# Fitting a helical minibinder to a DUF6457 protein

The starting design was a 73-residue minibinder that laid two helices against a DUF6457 domain-containing protein from Actinomycetes. Its first helix crossed a patch of prolines and a phenylalanine. Its second ran along a largely hydrophobic surface and reached a pair of target arginines.

Target sequence: MSTDLPPIEALPPIEAWVQHVCAELDVHPGLVDLRPLLDMTRDVAHQVDRPAAPVTAFIAGIAVASGGDARVVAERVSELAHAWTSEQQEVDR

Starting binder sequence: KPPKTEEDVKEFLAVSKAVLDYALKIAKENPGSIVVIVAVVYTIITIIAGYQIFLEDMAEAAAEAKKAKKKKQ

Modelled complex:
Amino acid sequence: MSTDLPPIEALPPIEAWVQHVCAELDVHPGLVDLRPLLDMTRDVAHQVDRPAAPVTAFIAGIAVASGGDARVVAERVSELAHAWTSEQQEVDR
Amino acid sequence: KPPKTEEDVKEFLAVSKAVLDYALKIAKENPGSIVVIVAVVYTIITIIAGYQIFLEDMAEAAAEAKKAKKKKQ
Repeated sequence: MSTDLPPIEALPPIEAWVQHVCAELDVHPGLVDLRPLLDMTRDVAHQVDRPAAPVTAFIAGIAVASGGDARVVAERVSELAHAWTSEQQEVDR
Repeated sequence: KPPKTEEDVKEFLAVSKAVLDYALKIAKENPGSIVVIVAVVYTIITIIAGYQIFLEDMAEAAAEAKKAKKKKQ
């Protein structure tokens, strides 16, 4: 593949990639709910720390593959991110 | 003003690489583990999305700085 890939806004549909991987691995496509996952990423990056996003996503993927509902896990993480900011403000006097 | 975003980008990429390296190690130790595969997929999606969020935030900061400079003229 060429190293001169198009700009990020021209990336192929990530949803199709996820559906393809799920099909190849016999994984239920409901394990990846892209919209709540993207919202979770934004919340973690803004409310916790941008580098926390990939770490948190790894953990969320484990939770979903272990039986957690993809939407519920992502929404719960978003809630934790917002609560984290409030707790840090109280500790950081 | 020193750009905090440049330090944050370097840190984001370093953590992203560390998480991927760890995930690949676990995948080698657990071949065919669906849990690890899903975790890797989630990590990749979030790295791509997180980088785009970084770019959006930098564009917003630049726009605000331009507005502030224009307002003071």

All structures and binding outcomes here were computed, and none was measured. Each mutant was built on and compared with the best design so far, called the reference.

## The middle of the interface and its flanks

The first mutant combined Ala23→Trp and Thr46→Trp. Binder Ala23 had rested on target Phe58, and binder Thr46 on target Thr41, Ala53 and Ala57. This mutant was predicted to bind far worse. It could not be placed reliably on the target, so there were no new contacts to read. One or both tryptophans may have been too bulky to fit.

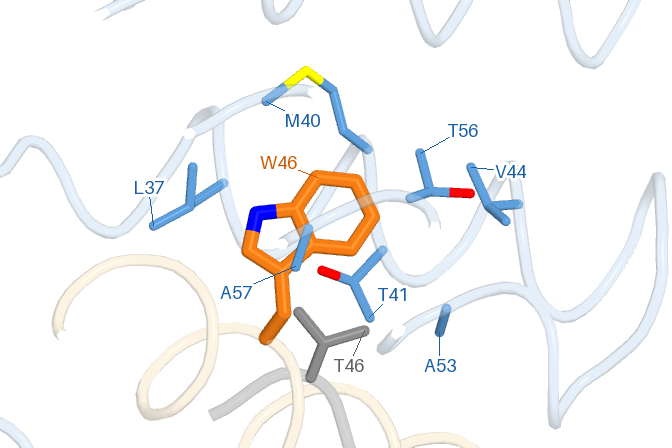
Thr46→Trp near target Thr41, Ala53 and Ala57, with the old side chain in gray, the new one in orange and target residues in blue. These views use one predicted model apiece and draw its polar contacts as dashes; the text goes by what most predictions agree on, which may be fewer bonds.

Next came Gln52→Tyr and Phe54→Ile on the second helix, where the glutamine had grazed target Ile8 and the phenylalanine had leaned on target Arg50. Predicted binding was about the same, and the reference stayed. The tyrosine only brushed target Leu11, while the isoleucine still met Arg50, suggesting that this contact did not require a ring.

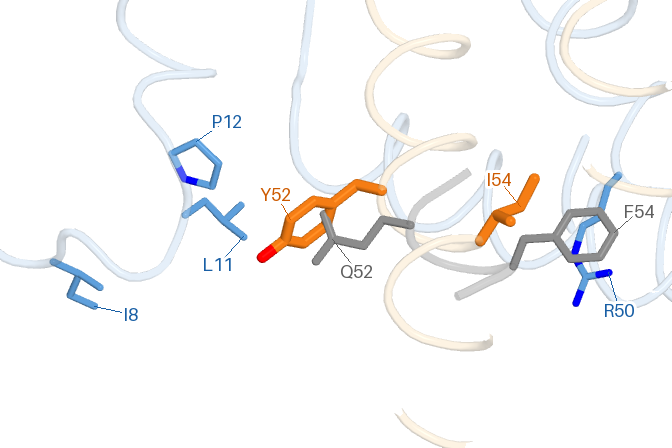
Gln52→Tyr and Phe54→Ile, with target Ile8, Leu11, Pro12 and Arg50.

Val35→Lys and Ile53→Asn changed two widely separated sites on that helix. The valine had touched target Ile62 and Ala65, and the isoleucine target Thr41, Arg42 and His46. The modelled complex was essentially unaffected, and neither edit was kept. The lysine lay against target Ala65 and Ser66, while the asparagine hardly reached Arg42. The contacts did not explain why the lost packing cost so little.

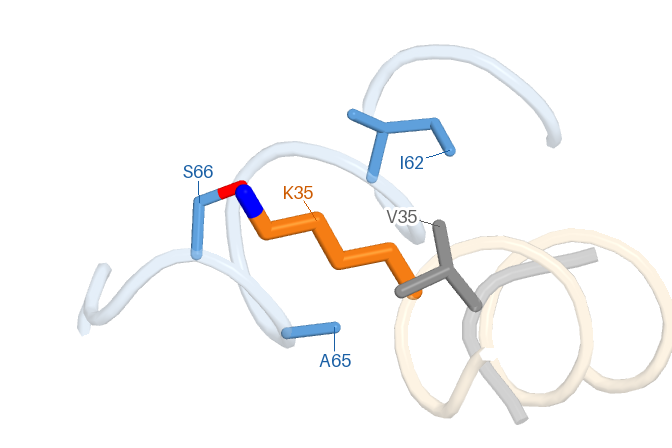
Val35→Lys beside target Ile62, Ala65 and Ser66.

Thr46→Gly removed the binder side chain that faced target Thr41, Ala53 and Ala57. It raised predicted affinity, and this mutant became the reference. Glycine only skimmed those residues and target Pro54. Binder Ala49 gained contact with target Thr41, although binder Val19 lost Pro54 and binder Tyr42 lost Ala57. Space here was probably tight enough that removing the side chain let the helix settle, which would also fit the earlier tryptophan result.

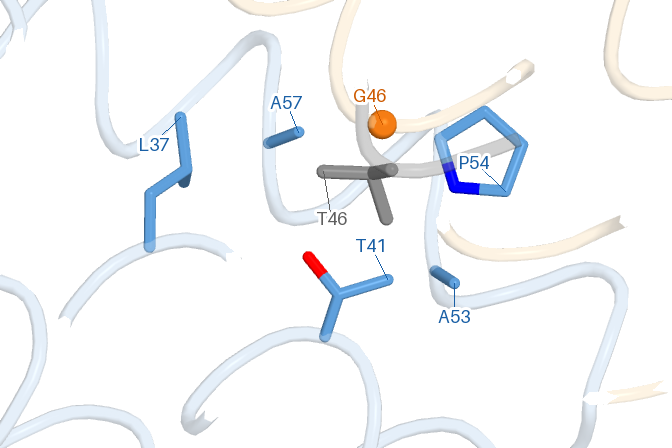
Thr46→Gly among target Leu37, Thr41, Ala53, Pro54 and Ala57.

## The proline patch and the surfaces around it

Ser16→Asp put a charge on the first helix, where the serine had lightly touched target Pro54. The prediction was for impaired binding. Aspartate remained just as marginal a contact, but its neighbors shifted: binder Phe12 lost Pro54, and binder Val19 traded target Phe58 for Pro54. A larger side chain here may have disturbed how the helix sat.

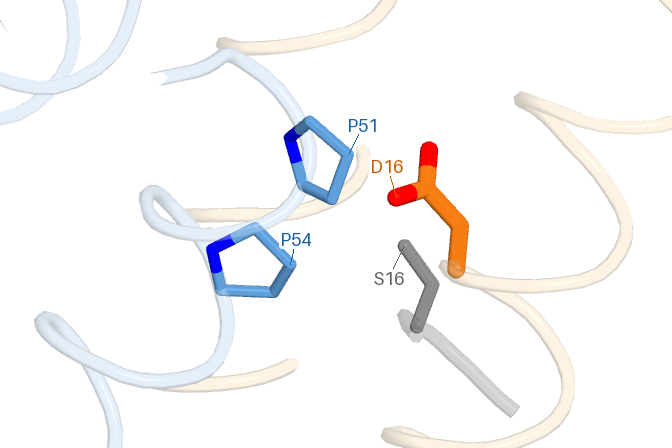
Ser16→Asp near target Pro51 and Pro54.

Ile26→Leu and Ile37→Lys replaced binder residues that had only grazed target Phe58 and Val27, respectively. Computed affinity improved on the reference, and both edits were carried forward. The leucine settled onto Phe58, while the lysine brushed target Leu25 and Val27. Binder Val40, Val41 and Ile44 also gained contacts with target Leu25, Val27 and Trp17, respectively. Broader hydrophobic packing was the likely benefit, though neither edit could be credited alone.

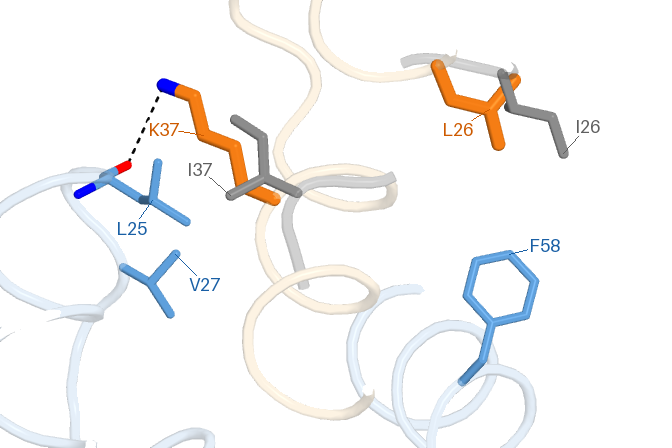
Ile26→Leu and Ile37→Lys, with target Leu25, Val27 and Phe58.

Ala49→Ile enlarged a second-helix residue that sat against target Thr41. The mutant was expected to bind much as before, so alanine stayed. Isoleucine kept Thr41 and reached target Ile14 and Leu38, and binder Glu56 met target Ile8. Why these extra contacts brought no advantage was unclear.

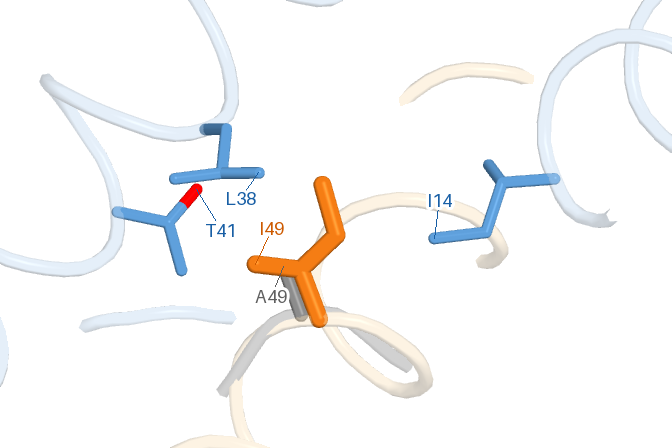
Ala49→Ile beside target Ile14, Leu38 and Thr41.

Glu11→Gly and Ser16→Phe both lay on the first helix. The glutamate had touched target Pro51 while sitting near the like charge of target Asp49, and the serine had skimmed target Pro54. Binding suffered in the prediction. Glycine made no lasting contact, phenylalanine covered both prolines, and binder Phe12 again lost Pro54. Binder Ile48 also lost target Ile14. Crowding at position 16 would fit both substitutions tried there, but glycine could also have loosened the helix.

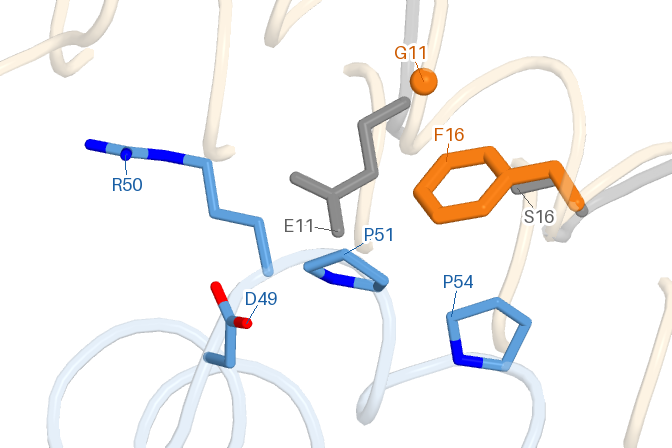
Glu11→Gly and Ser16→Phe, with target Asp49, Arg50, Pro51 and Pro54.

## The arginine edge and the hydrophobic core

Phe54→Ile returned, this time with Asp57→Ala. Both original binder residues had engaged target Arg50, the phenylalanine by packing and the aspartate through a salt bridge. When modelled, the complex was about as stable as before, and the reference was unchanged. Isoleucine held the packing contact, while alanine scarcely reached the arginine. The salt bridge apparently added little, as often happens when water competes for the charges.

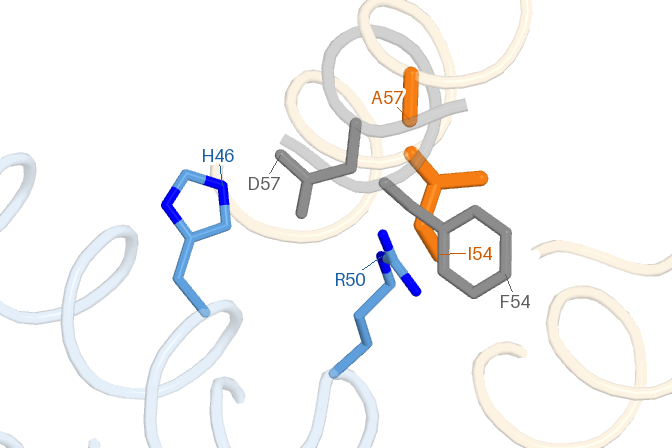
Phe54→Ile and Asp57→Ala near target His46 and Arg50.

Tyr42→Ile replaced a binder side chain that had nestled among target Val32, Leu37, Ala60, Gly61 and Val64 and hydrogen-bonded to the backbone of target Leu31. The edit lowered predicted affinity. Isoleucine touched target Leu37, Ala57, Gly61 and Val64, but lost Val32, Ala60 and the hydrogen bond. Contacts gained elsewhere did not make up the difference. The pocket seemed to suit tyrosine's long ring and polar tip.

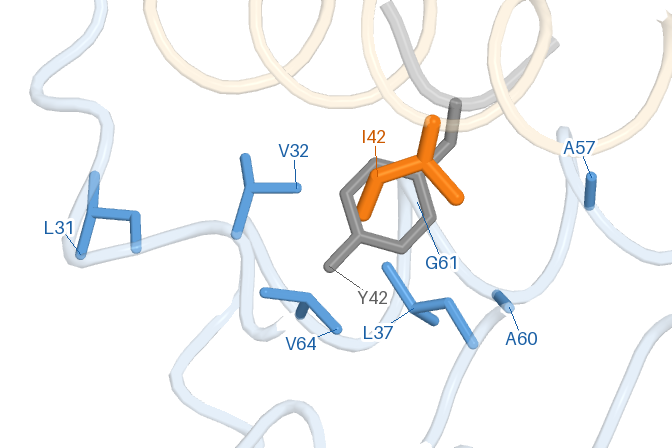
Tyr42→Ile among target Leu31, Val32, Leu37, Ala60, Gly61 and Val64.

Lys4→Pro, in the binder's opening loop, came with Ile34→Arg on the second helix. The lysine had no persistent partner, and the isoleucine had brushed target Asp26 and Ala65. The calculation pointed to improved binding, and both edits entered the reference. Proline rested on target Arg50, while the new arginine only grazed Ala65. Binder Val19 regained target Pro54, and binder Lys1 now lay near Arg50. Proline may have steadied the loop, though its effect was not isolated.

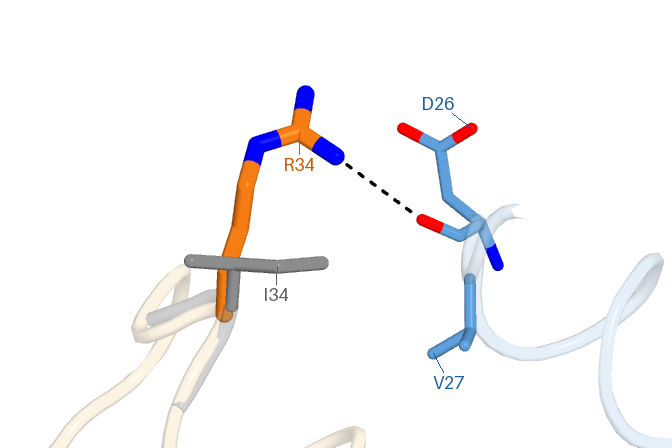
Ile34→Arg near target Asp26 and Val27.

Val19→Trp and Tyr42→Glu altered both helices. The valine had touched target Pro54, Val55 and Phe58, and the tyrosine had filled its pocket beside target Leu31. Predicted affinity fell far below the reference. Tryptophan kept Val55 and Phe58 but lost Pro54. Glutamate touched target Leu37 and Gly61, hydrogen-bonding to the latter's backbone. Burying a charge in place of the ring was probably costly, and the tryptophan may have added to the loss.

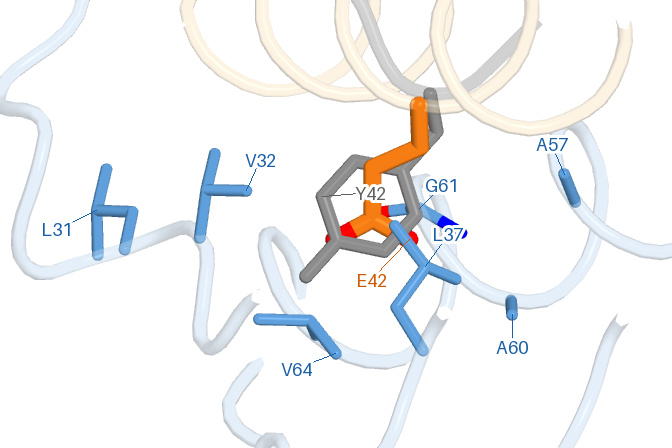
Tyr42→Glu with target Leu31, Val32, Leu37, Gly61 and Val64.

## Around Phe58 and the charged rim

Ala23→Glu and Glu56→Gln changed the binder alanine lying on target Phe58 and the glutamate that formed a salt bridge with target Arg42. This pair was predicted to bind far worse. The new glutamate still touched Phe58, and the glutamine hydrogen-bonded to Arg42, but binder Leu26 lost Phe58 and binder Val19 lost target Pro54. Together with the first mutant, this suggested that position 23 needed to stay small, although neither mutant tested it alone.

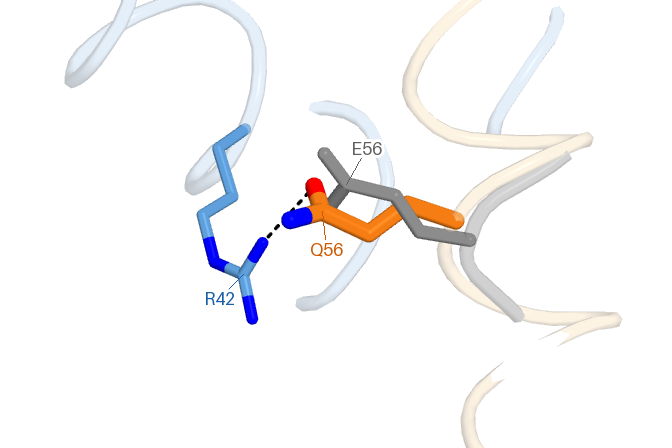
Glu56→Gln beside target Arg42.

Lys1→Ser changed the binder's first residue, whose positive side chain had been close to target Arg50. Predicted binding improved, and the mutant became the reference. Serine had no consistent contact with the target, so the gain most likely came from relieving repulsion.

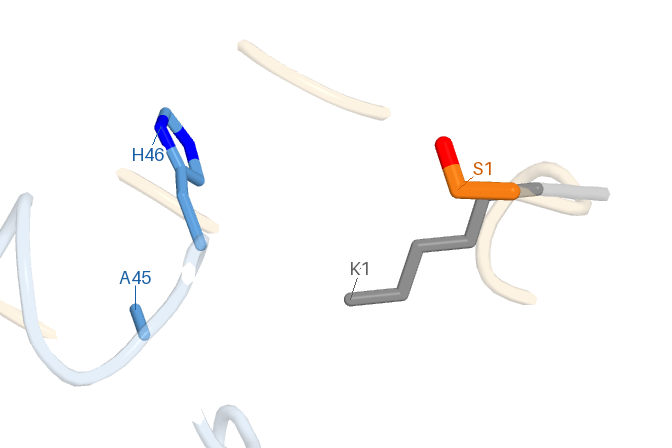
Lys1→Ser, with target Ala45 and His46.

Ala39→Asp was paired with Asp57→Ala. Binder Ala39 had lain against target Phe58, while binder Asp57 had a hydrogen bond to target His46 and a salt bridge to target Arg50. The modelled complex was destabilized. The new aspartate touched Phe58 and hydrogen-bonded to the backbone of target Ile62, while the new alanine barely reached Arg50. Binder Val35 lost Ile62, and binder Val19 and Ile47 lost target Pro54. Since Asp57→Ala had been tolerated in an earlier pairing, the charge beside Phe58 was the likelier cause.

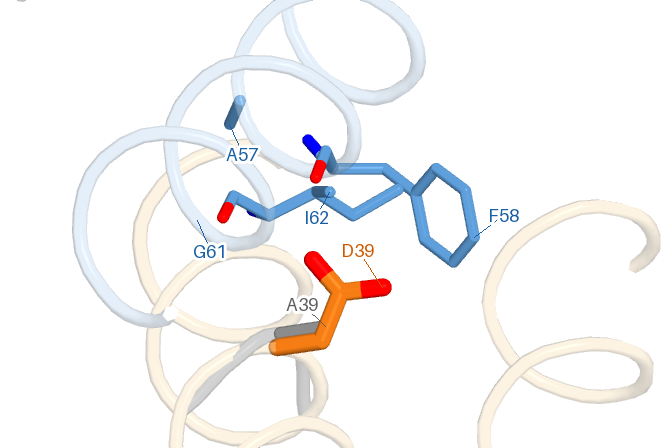
Ala39→Asp among target Ala57, Phe58, Gly61 and Ile62.

Tyr22→Ile removed a first-helix ring that had leaned on target Phe58. Expected affinity stayed near that of the reference, and tyrosine was retained. Isoleucine made only glancing contact with Phe58, perhaps at little cost because other binder residues already surrounded it.

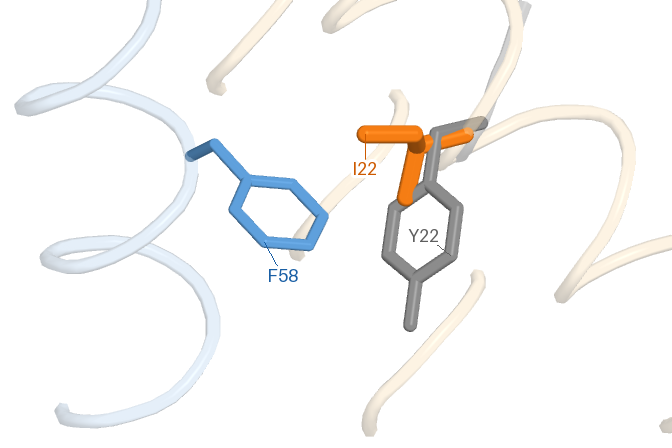
Tyr22→Ile beside target Phe58.

## The interface as a whole

The best design in the series carried Lys1→Ser, Lys4→Pro, Ile26→Leu, Ile34→Arg, Ile37→Lys and Thr46→Gly. It was predicted to bind far better than the start, with a confidently modelled interface.

Final binder sequence: SPPPTEEDVKEFLAVSKAVLDYALKLAKENPGSRVVKVAVVYTIIGIIAGYQIFLEDMAEAAAEAKKAKKKKQ

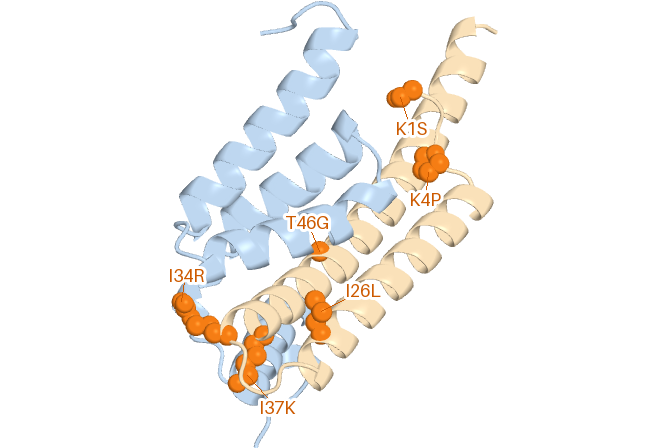
The whole final complex, with the target in pale blue, the binder in pale orange and side chains that differ from the start as orange spheres.

The predictions favored a broad, closely fitted hydrophobic face. Binder Phe12, Val15 and Val19 covered the target's Pro51 and Pro54 patch, while binder Val19, Ala23, Leu26 and Ala39 gathered around target Phe58. Along the second helix, valines at 38, 40 and 41 and isoleucines at 44, 45 and 48 continued the nonpolar surface. The clearest single-position preferences there were tyrosine at 42, filling its pocket and bonding to the target backbone, and glycine at 46, where room appeared scarce.

At the rim, the predictions favored an uncharged side chain at binder position 1, near target Arg50, and tolerated the substitutions tried at binder positions 22, 49 and 54. They argued against enlarging Ser16 or replacing Tyr42 and, less directly, against bulk at binder positions 23 and 46 or acidic side chains next to target Phe58.